# Mutating a minibinder against a hemerythrin-like protein

The target is a hemerythrin-like domain-containing protein from Leotiomycetes.

Target sequence: MMSTVTVAISKDHRELADYYKKILNAPDSETATCWQNQFTWALARHLVAEEFVLYPAFEILGERGRIIVNRGQFEHQGVKEKLKNFQSLEPGTAEFMPALQSLVDTLAACINEEEMADLPALDRALNSEESNRLERSFRRIKSLAPSRSHPVSPNTPLLETITWMLAAPFDQLADLFRKFPAKPSVQTKEVQY

Starting binder: SEEDREIWRMAMQIMRNFRRNFVRLLRDHPELSRELRRDLRDIFDHALRRMLRETIDFLRRRQ

Here is the predicted structure of the unmutated complex.
């Protein structure tokens, strides 16, 4: 039996697959754009919730959990880069379908590994109370995304603000570290006499 | 080294700016539930711990 948090994660994965199919089956570009937007928002929200709620929970697995999180974060970076490219493209252009397919292929690989290995390992380590708490946190974080039917709001979409706020300092650290590269190990050339 | 001290100072400023911005975010959103505030604080604390770990690891690699 899957835990409550695993059910919530899997539901998001099925929702993403459904939106992908709706892009593919859209009768015109306007409809394709609508489903492209839904897919983009759902994926971005899902990635944030996983990284900030689900990934910390893997600490209960010790070294295995650290390996899972490191791999997952690396894979999520690849997905985010492809999503950024995809969300800027228009249906009907030559670039649209190849970018969508590349994104979905990468995402499907991440989802498969997560569902077949990572989530079952977490489920075996969580009791029902812990899983319920994670599911509620996962759902609450996702609820910060704006409703598609929301009228013009004086608030900036809060989830988007939080996502940017969390990403910016890591980008700043990366920029800092590039200014002061790590020194290589000393390697001396063989002296020939 | 002088460079290592400068890297540390600048990284700590990035973390302080992040903390200040997050405190302001919470203050600017009084409508958030207590549960959601706790979720966000946990996310913030985890992010700070990661930033610190990455900075320490980077400085160790420079030696």

All structures and binding outcomes here are predictions from computer-generated interfaces, not measurements.

## Alanine 47 to serine

Problem. Ala47, in the binder's second helix, rests against target Phe170. Would dropping this variant mean missing a better binder?

Solution. No, predicted binding falls far below the starting design's. No reliable pose emerges, perhaps because a small polar side chain suits this hydrophobic spot poorly.

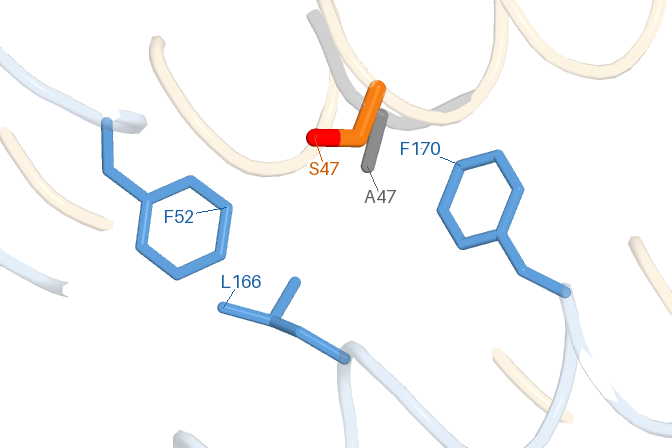
Alanine 47 to serine, overlaid on the earlier pose near Phe52, Leu166 and Phe170, with the old side chain gray, the new orange and the target blue. Only one of the repeated predictions is pictured each time, with dashes for its possible hydrogen bonds; the discussion ignores those that don't recur across predictions.

## Isoleucine 43 to valine, arginine 62 to histidine

Problem. In the second helix, Ile43 touches target Phe52, Ile141 and Leu166, while Arg62 hydrogen-bonds to the backbone of target Phe180 and Pro181. Which way does predicted binding move?

Solution. Sharply downward, with no convincing placement. Histidine may be too short to reach that backbone, but either mutation could be responsible.

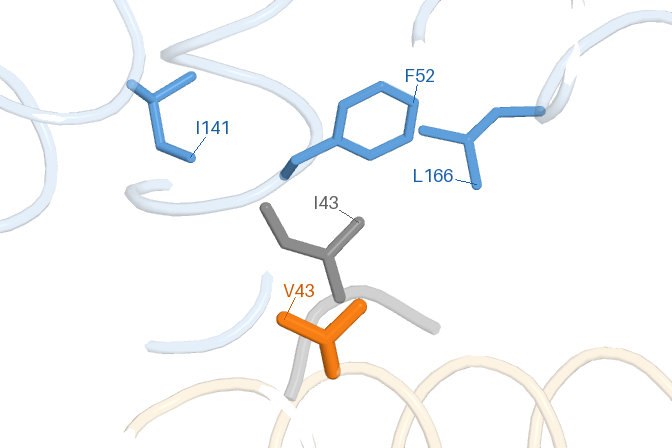
Isoleucine 43 to valine, overlaid near target Phe52, Ile141 and Leu166.

## Methionine 10 to arginine, alanine 47 to histidine, arginine 61 to alanine

Problem. First-helix Met10 touches target Leu176, Ala47 meets target Phe170, and Arg61 grazes target Lys183. Do these mutations make the binder less effective?

Solution. No, it is predicted to be more effective, and becomes the running best. Arg10 retains the Leu176 contact despite approaching the target's like-charged Lys179. His47 reaches both Leu166 and Phe170, while Ala61 makes no lasting contact. Fuller packing at 47 may help, though no mutation is isolated.

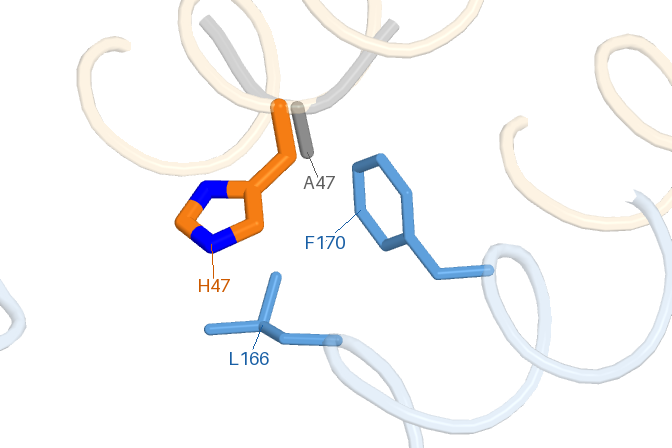
Alanine 47 to histidine beside target Leu166 and Phe170.

## Histidine 46 to tyrosine

Problem. Second-helix His46 lies against target Pro56 and Glu59, hydrogen-bonding to the latter. Would skipping this variant forfeit a better binder?

Solution. Yes, predicted binding improves, and Tyr46 joins the running best. It touches the same residues without the hydrogen bond, so the larger ring probably offers better packing.

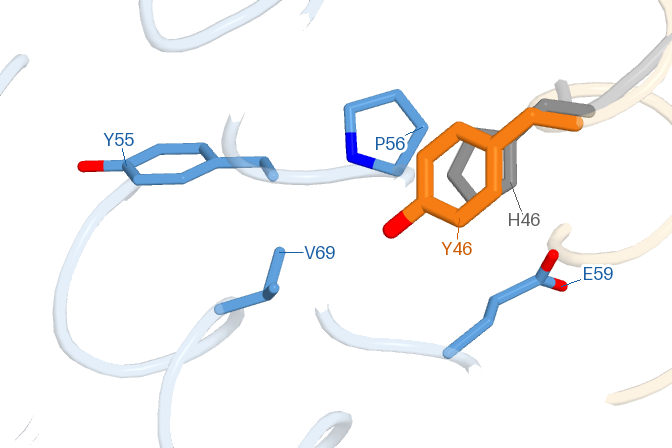
Histidine 46 to tyrosine among target Tyr55, Pro56, Glu59 and Val69.

## Tyrosine 46 to asparagine, histidine 47 to serine, glutamate 54 to phenylalanine

Problem. Tyr46 covers target Pro56 and Glu59, His47 meets target Leu166 and Phe170, and Glu54 also touches Phe170. Where does predicted binding go?

Solution. Far downward. Phe54 nestles among target Phe74, Phe170, Leu173 and Phe177, but Asn46 keeps only Pro56 and Ser47 scarcely reaches its partners. Losing both rings plausibly outweighs the new packing.

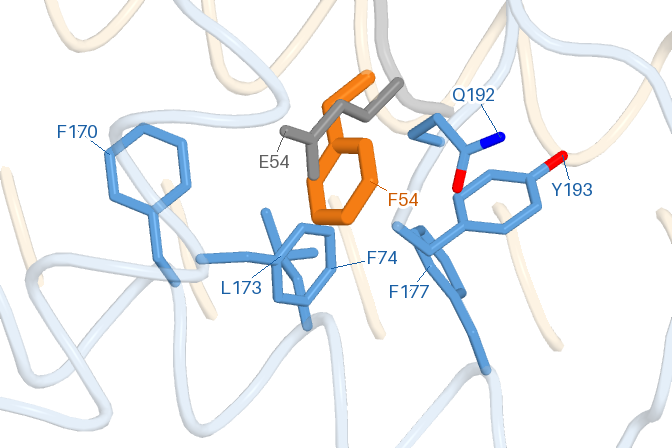
Glutamate 54 to phenylalanine among target Phe74, Phe170, Leu173 and Phe177.

## Glutamate 3 to lysine

Problem. Glu3, early in the first helix, leans on target Phe180. Does the mutation weaken predicted binding?

Solution. Yes, greatly, leaving no dependable pose. Reversing the charge near target Lys179 and Lys183 may create repulsion.

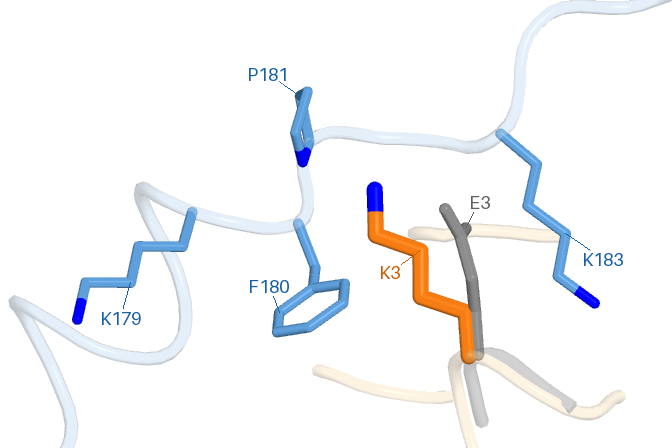
Glutamate 3 to lysine, overlaid near target Lys179, Phe180 and Lys183.

## Leucine 32 to lysine, glutamate 35 to asparagine, isoleucine 43 to valine

Problem. Leu32, in the binder's loop, touches target Leu158. Second-helix Glu35 meets target Arg140, and Ile43 meets target Phe52 and Leu166. Would discarding this variant lose a better binder?

Solution. No, predicted binding drops steeply and the pose is uncertain. Placing a charge against Leu158 and removing one beside Arg140 could both hurt. Val43 also featured in an earlier decline, but never appears alone.

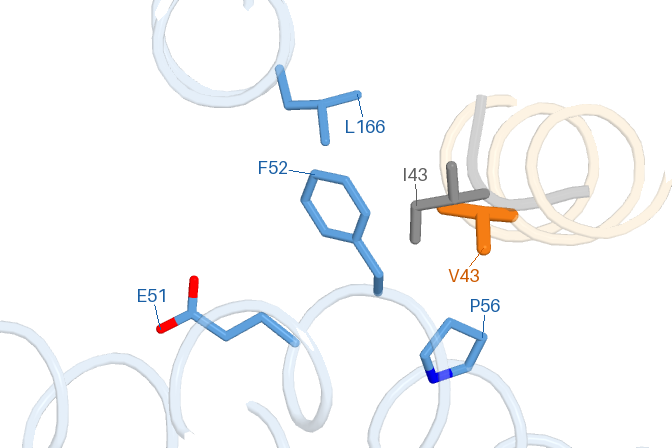
Isoleucine 43 to valine, overlaid near target Glu51, Phe52, Pro56 and Leu166.

## Glutamate 35 to isoleucine, phenylalanine 44 to aspartate

Problem. Glu35 sits against target Arg140, while second-helix Phe44 has no consistent target contact. Which direction does predicted binding take?

Solution. Steeply downward, without a trustworthy pose. Isoleucine cannot complement the arginine's charge, and Asp44 might destabilize the binder's own fold.

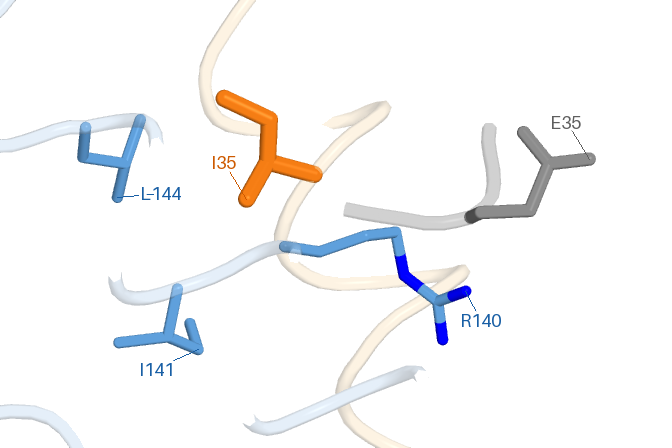
Glutamate 35 to isoleucine, overlaid near target Arg140, Ile141 and Leu144.

## Isoleucine 43 to glycine, phenylalanine 58 to histidine

Problem. Ile43 contacts target Phe52 and Leu166. Phe58, late in the second helix, contacts target Phe177 and Phe180. Is this variant less effective?

Solution. No, it is predicted to bind better, and the running best takes both mutations. His58 touches target Phe177, Pro181 and Ala182 and hydrogen-bonds to the Phe180 backbone, which phenylalanine's ring cannot do. Gly43 only brushes target Phe52 and Pro56.

Binder Phe22, Leu25 and Leu36 gain contacts with target Met165, Thr161 and Ile141, respectively. Binder Asn21 leaves Met165, and His47 and Glu54 ease off Phe170. The new bond or this repacking could explain the gain.

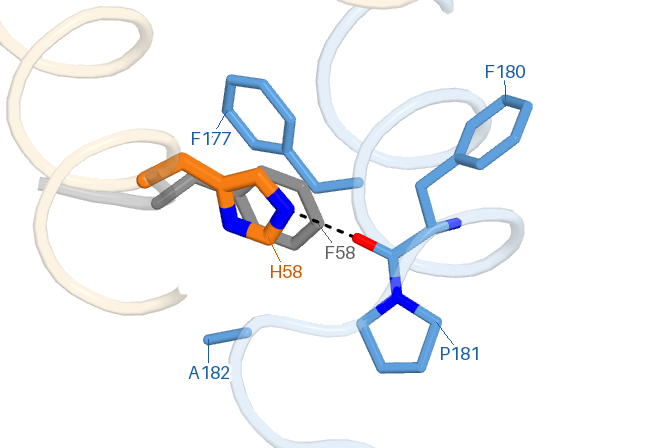
Phenylalanine 58 to histidine beside target Phe177, Phe180, Pro181 and Ala182.

## Glutamate 6 to glutamine, tyrosine 46 to methionine

Problem. First-helix Glu6 skims target Phe180, and Tyr46 now spans target Tyr55, Pro56, Glu59 and Val69. Would leaving this variant out sacrifice a better binder?

Solution. No, predicted binding is much weaker, with no settled pose. Flexible methionine may replace the flat ring poorly, though the lost charge at 6 could contribute.

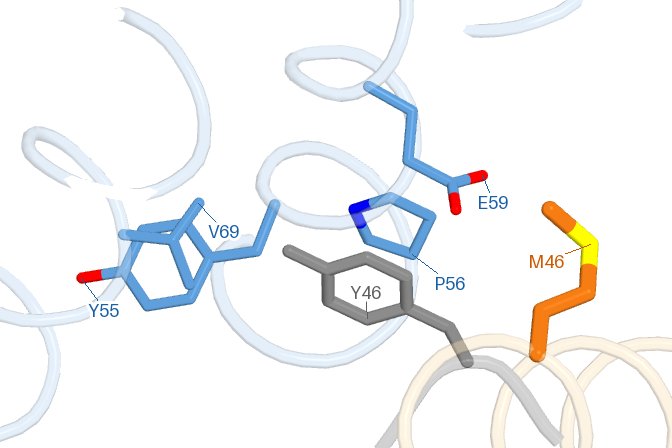
Tyrosine 46 to methionine, overlaid near target Tyr55, Pro56, Glu59 and Val69.

## Glutamate 31 to glutamine, arginine 50 to leucine

Problem. Loop residue Glu31 grazes target Pro154 and Asn155. Second-helix Arg50 touches target Val69 and Phe170 and hydrogen-bonds to target Asn70 and Gln73. How does predicted binding move?

Solution. Strongly downward. Gln31 makes no stable contact, Leu50 hardly reaches Val69 and Gln73, and binder Phe18 slips from target Met165 and Leu166 to Ala168. Losing arginine's reach and hydrogen bonds is the likelier cause.

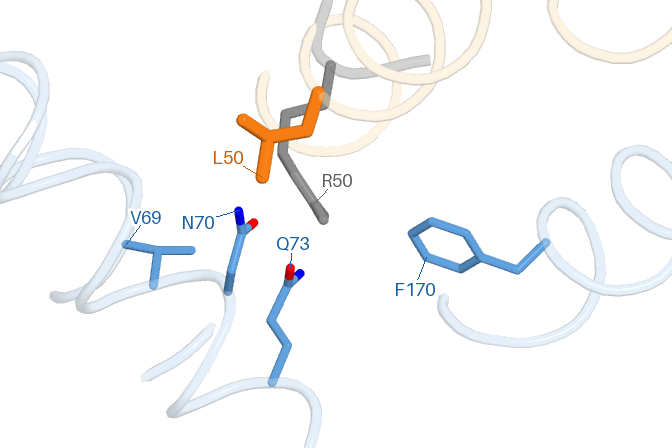
Arginine 50 to leucine beside target Val69, Asn70, Gln73 and Phe170.

## Glutamate 35 to glycine, tyrosine 46 to arginine

Problem. Glu35 meets target Arg140, and Tyr46 fills the patch around target Pro56. Do these mutations impair predicted binding?

Solution. Yes, severely, and no clear pose forms. Glycine may loosen the helix, and arginine may fit worse than a ring despite the nearby target Glu59.

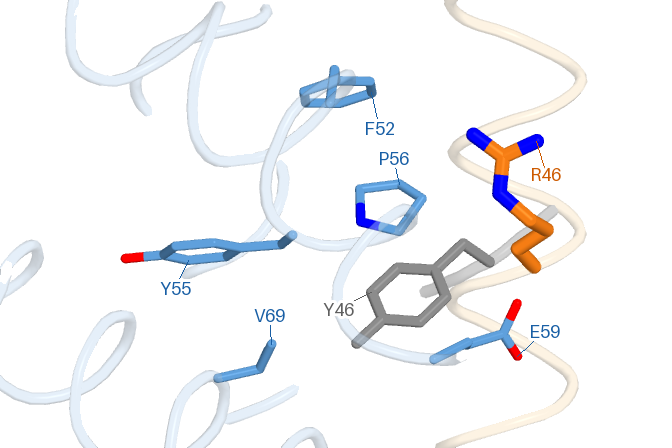
Tyrosine 46 to arginine, overlaid near target Tyr55, Pro56, Glu59 and Val69.

## Arginine 50 to tyrosine, glutamate 54 to aspartate, threonine 55 to aspartate

Problem. Arg50 bonds to target Asn70 and Gln73. Glu54 lightly touches target Asn70, Phe170 and Phe177, and Thr55 skims target Leu173 and Phe177. Would omitting this variant mean missing a better binder?

Solution. No, predicted binding declines sharply, with no credible placement. Tyrosine probably cannot reproduce arginine's bonds, and aspartates suit both helices and hydrophobic neighbors poorly.

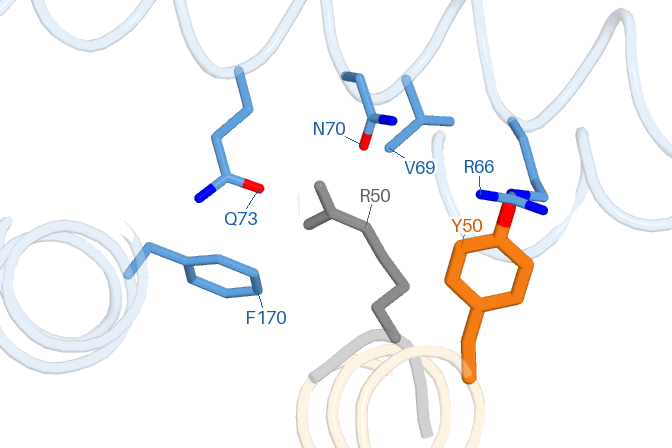
Arginine 50 to tyrosine, overlaid near target Val69, Asn70, Gln73 and Phe170.

## Leucine 40 to tyrosine, methionine 51 to glutamine, glutamate 54 to methionine

Problem. Along the second helix, Leu40 meets target Ile141 and Ile162, Met51 meets target Pro169, Phe170 and Leu173, and Glu54 makes only glancing contacts. Which way does predicted binding shift?

Solution. Far downward, and the pose is unresolved. Tyr40 may crowd its site, while Gln51 brings polarity to a hydrophobic patch.

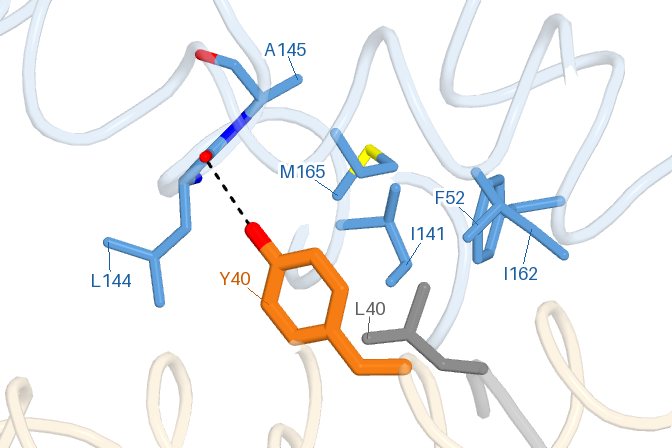
Leucine 40 to tyrosine near target Phe52, Ile141, Leu144 and Ile162.

## Leucine 36 to isoleucine, tyrosine 46 to aspartate, arginine 50 to asparagine

Problem. Second-helix Leu36 touches target Arg140, Ile141 and Leu144, while Tyr46 and Arg50 both reach target Val69 and their other partners. Does the binder become less effective?

Solution. Yes, it is predicted to be far less effective. The pose shifts: Ile36 merely brushes target Leu159, Asp46 and Asn50 lose steady contact, and binder Glu3 and Ile7 leave target Phe180. Shortening two anchoring side chains probably lets the binder slide.

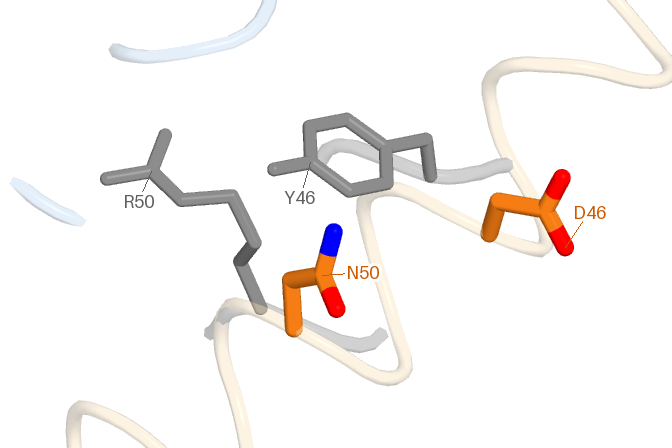
Tyrosine 46 to aspartate and arginine 50 to asparagine, with the old binder overlaid on the new pose and no target residue close enough to draw.

## Aspartate 39 to threonine

Problem. Second-helix Asp39 hydrogen-bonds to target Ser137, touches target Ile141 and forms a salt bridge with target Arg140. Would dropping this variant cost a better binder?

Solution. No, predicted binding falls steeply and no firm pose remains. Neutral threonine cannot form the salt bridge, which likely helps position the helix.

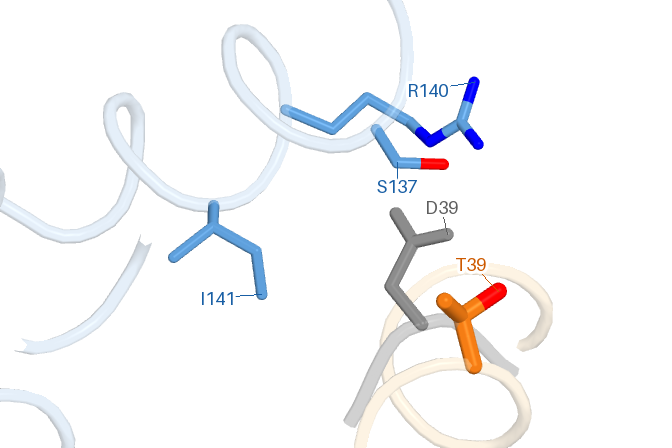
Aspartate 39 to threonine, overlaid near target Ser137, Arg140 and Ile141.

## What the target wants

The best design carries Arg10, Gly43, Tyr46, His47, His58 and Ala61. It has a confidently modelled interface and far better predicted binding than the start.

Final binder: SEEDREIWRRAMQIMRNFRRNFVRLLRDHPELSRELRRDLRDGFDYHLRRMLRETIDHLRARQ

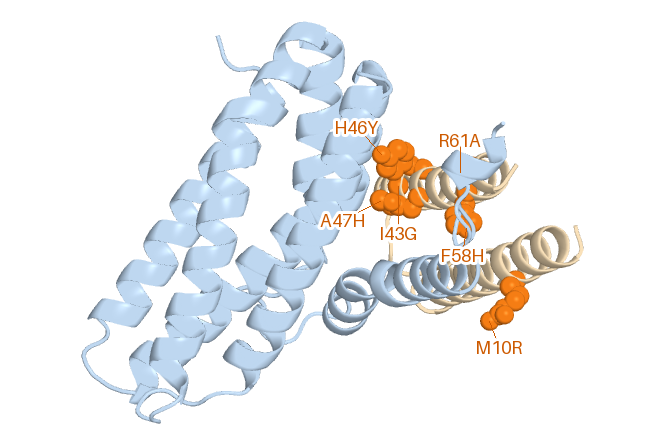
The final complex, with the target pale blue, the binder pale orange and mutated side chains as orange spheres.

The predictions favor hydrophobic coverage of the target's stretch from Leu158 to Phe180, supplied by binder Ile7, Ile14, Phe18, Phe22, Leu25, Leu32, Leu40 and Met51. They also favor an acid at 39 facing target Arg140, tyrosine at 46 over target Pro56, and glutamate over lysine at 3.

Evidence from combined mutations is less certain. It supports an acid at 35, a long hydrogen-bond donor at 50, histidine at 47, and donors at 58 and 62 for the target backbone around Phe180. In the final model, binder His47 also bonds to the target's Glu51 backbone, and binder Arg49 and Asp57 form salt bridges with target Glu59 and Arg66, respectively. Position 43 can do without a side chain, at least alongside His58.

The predictions argue against serine at 47, lysine at 3 and threonine at 39 and, more tentatively, against removing the ring at 46 or putting polar groups at 32 and 51.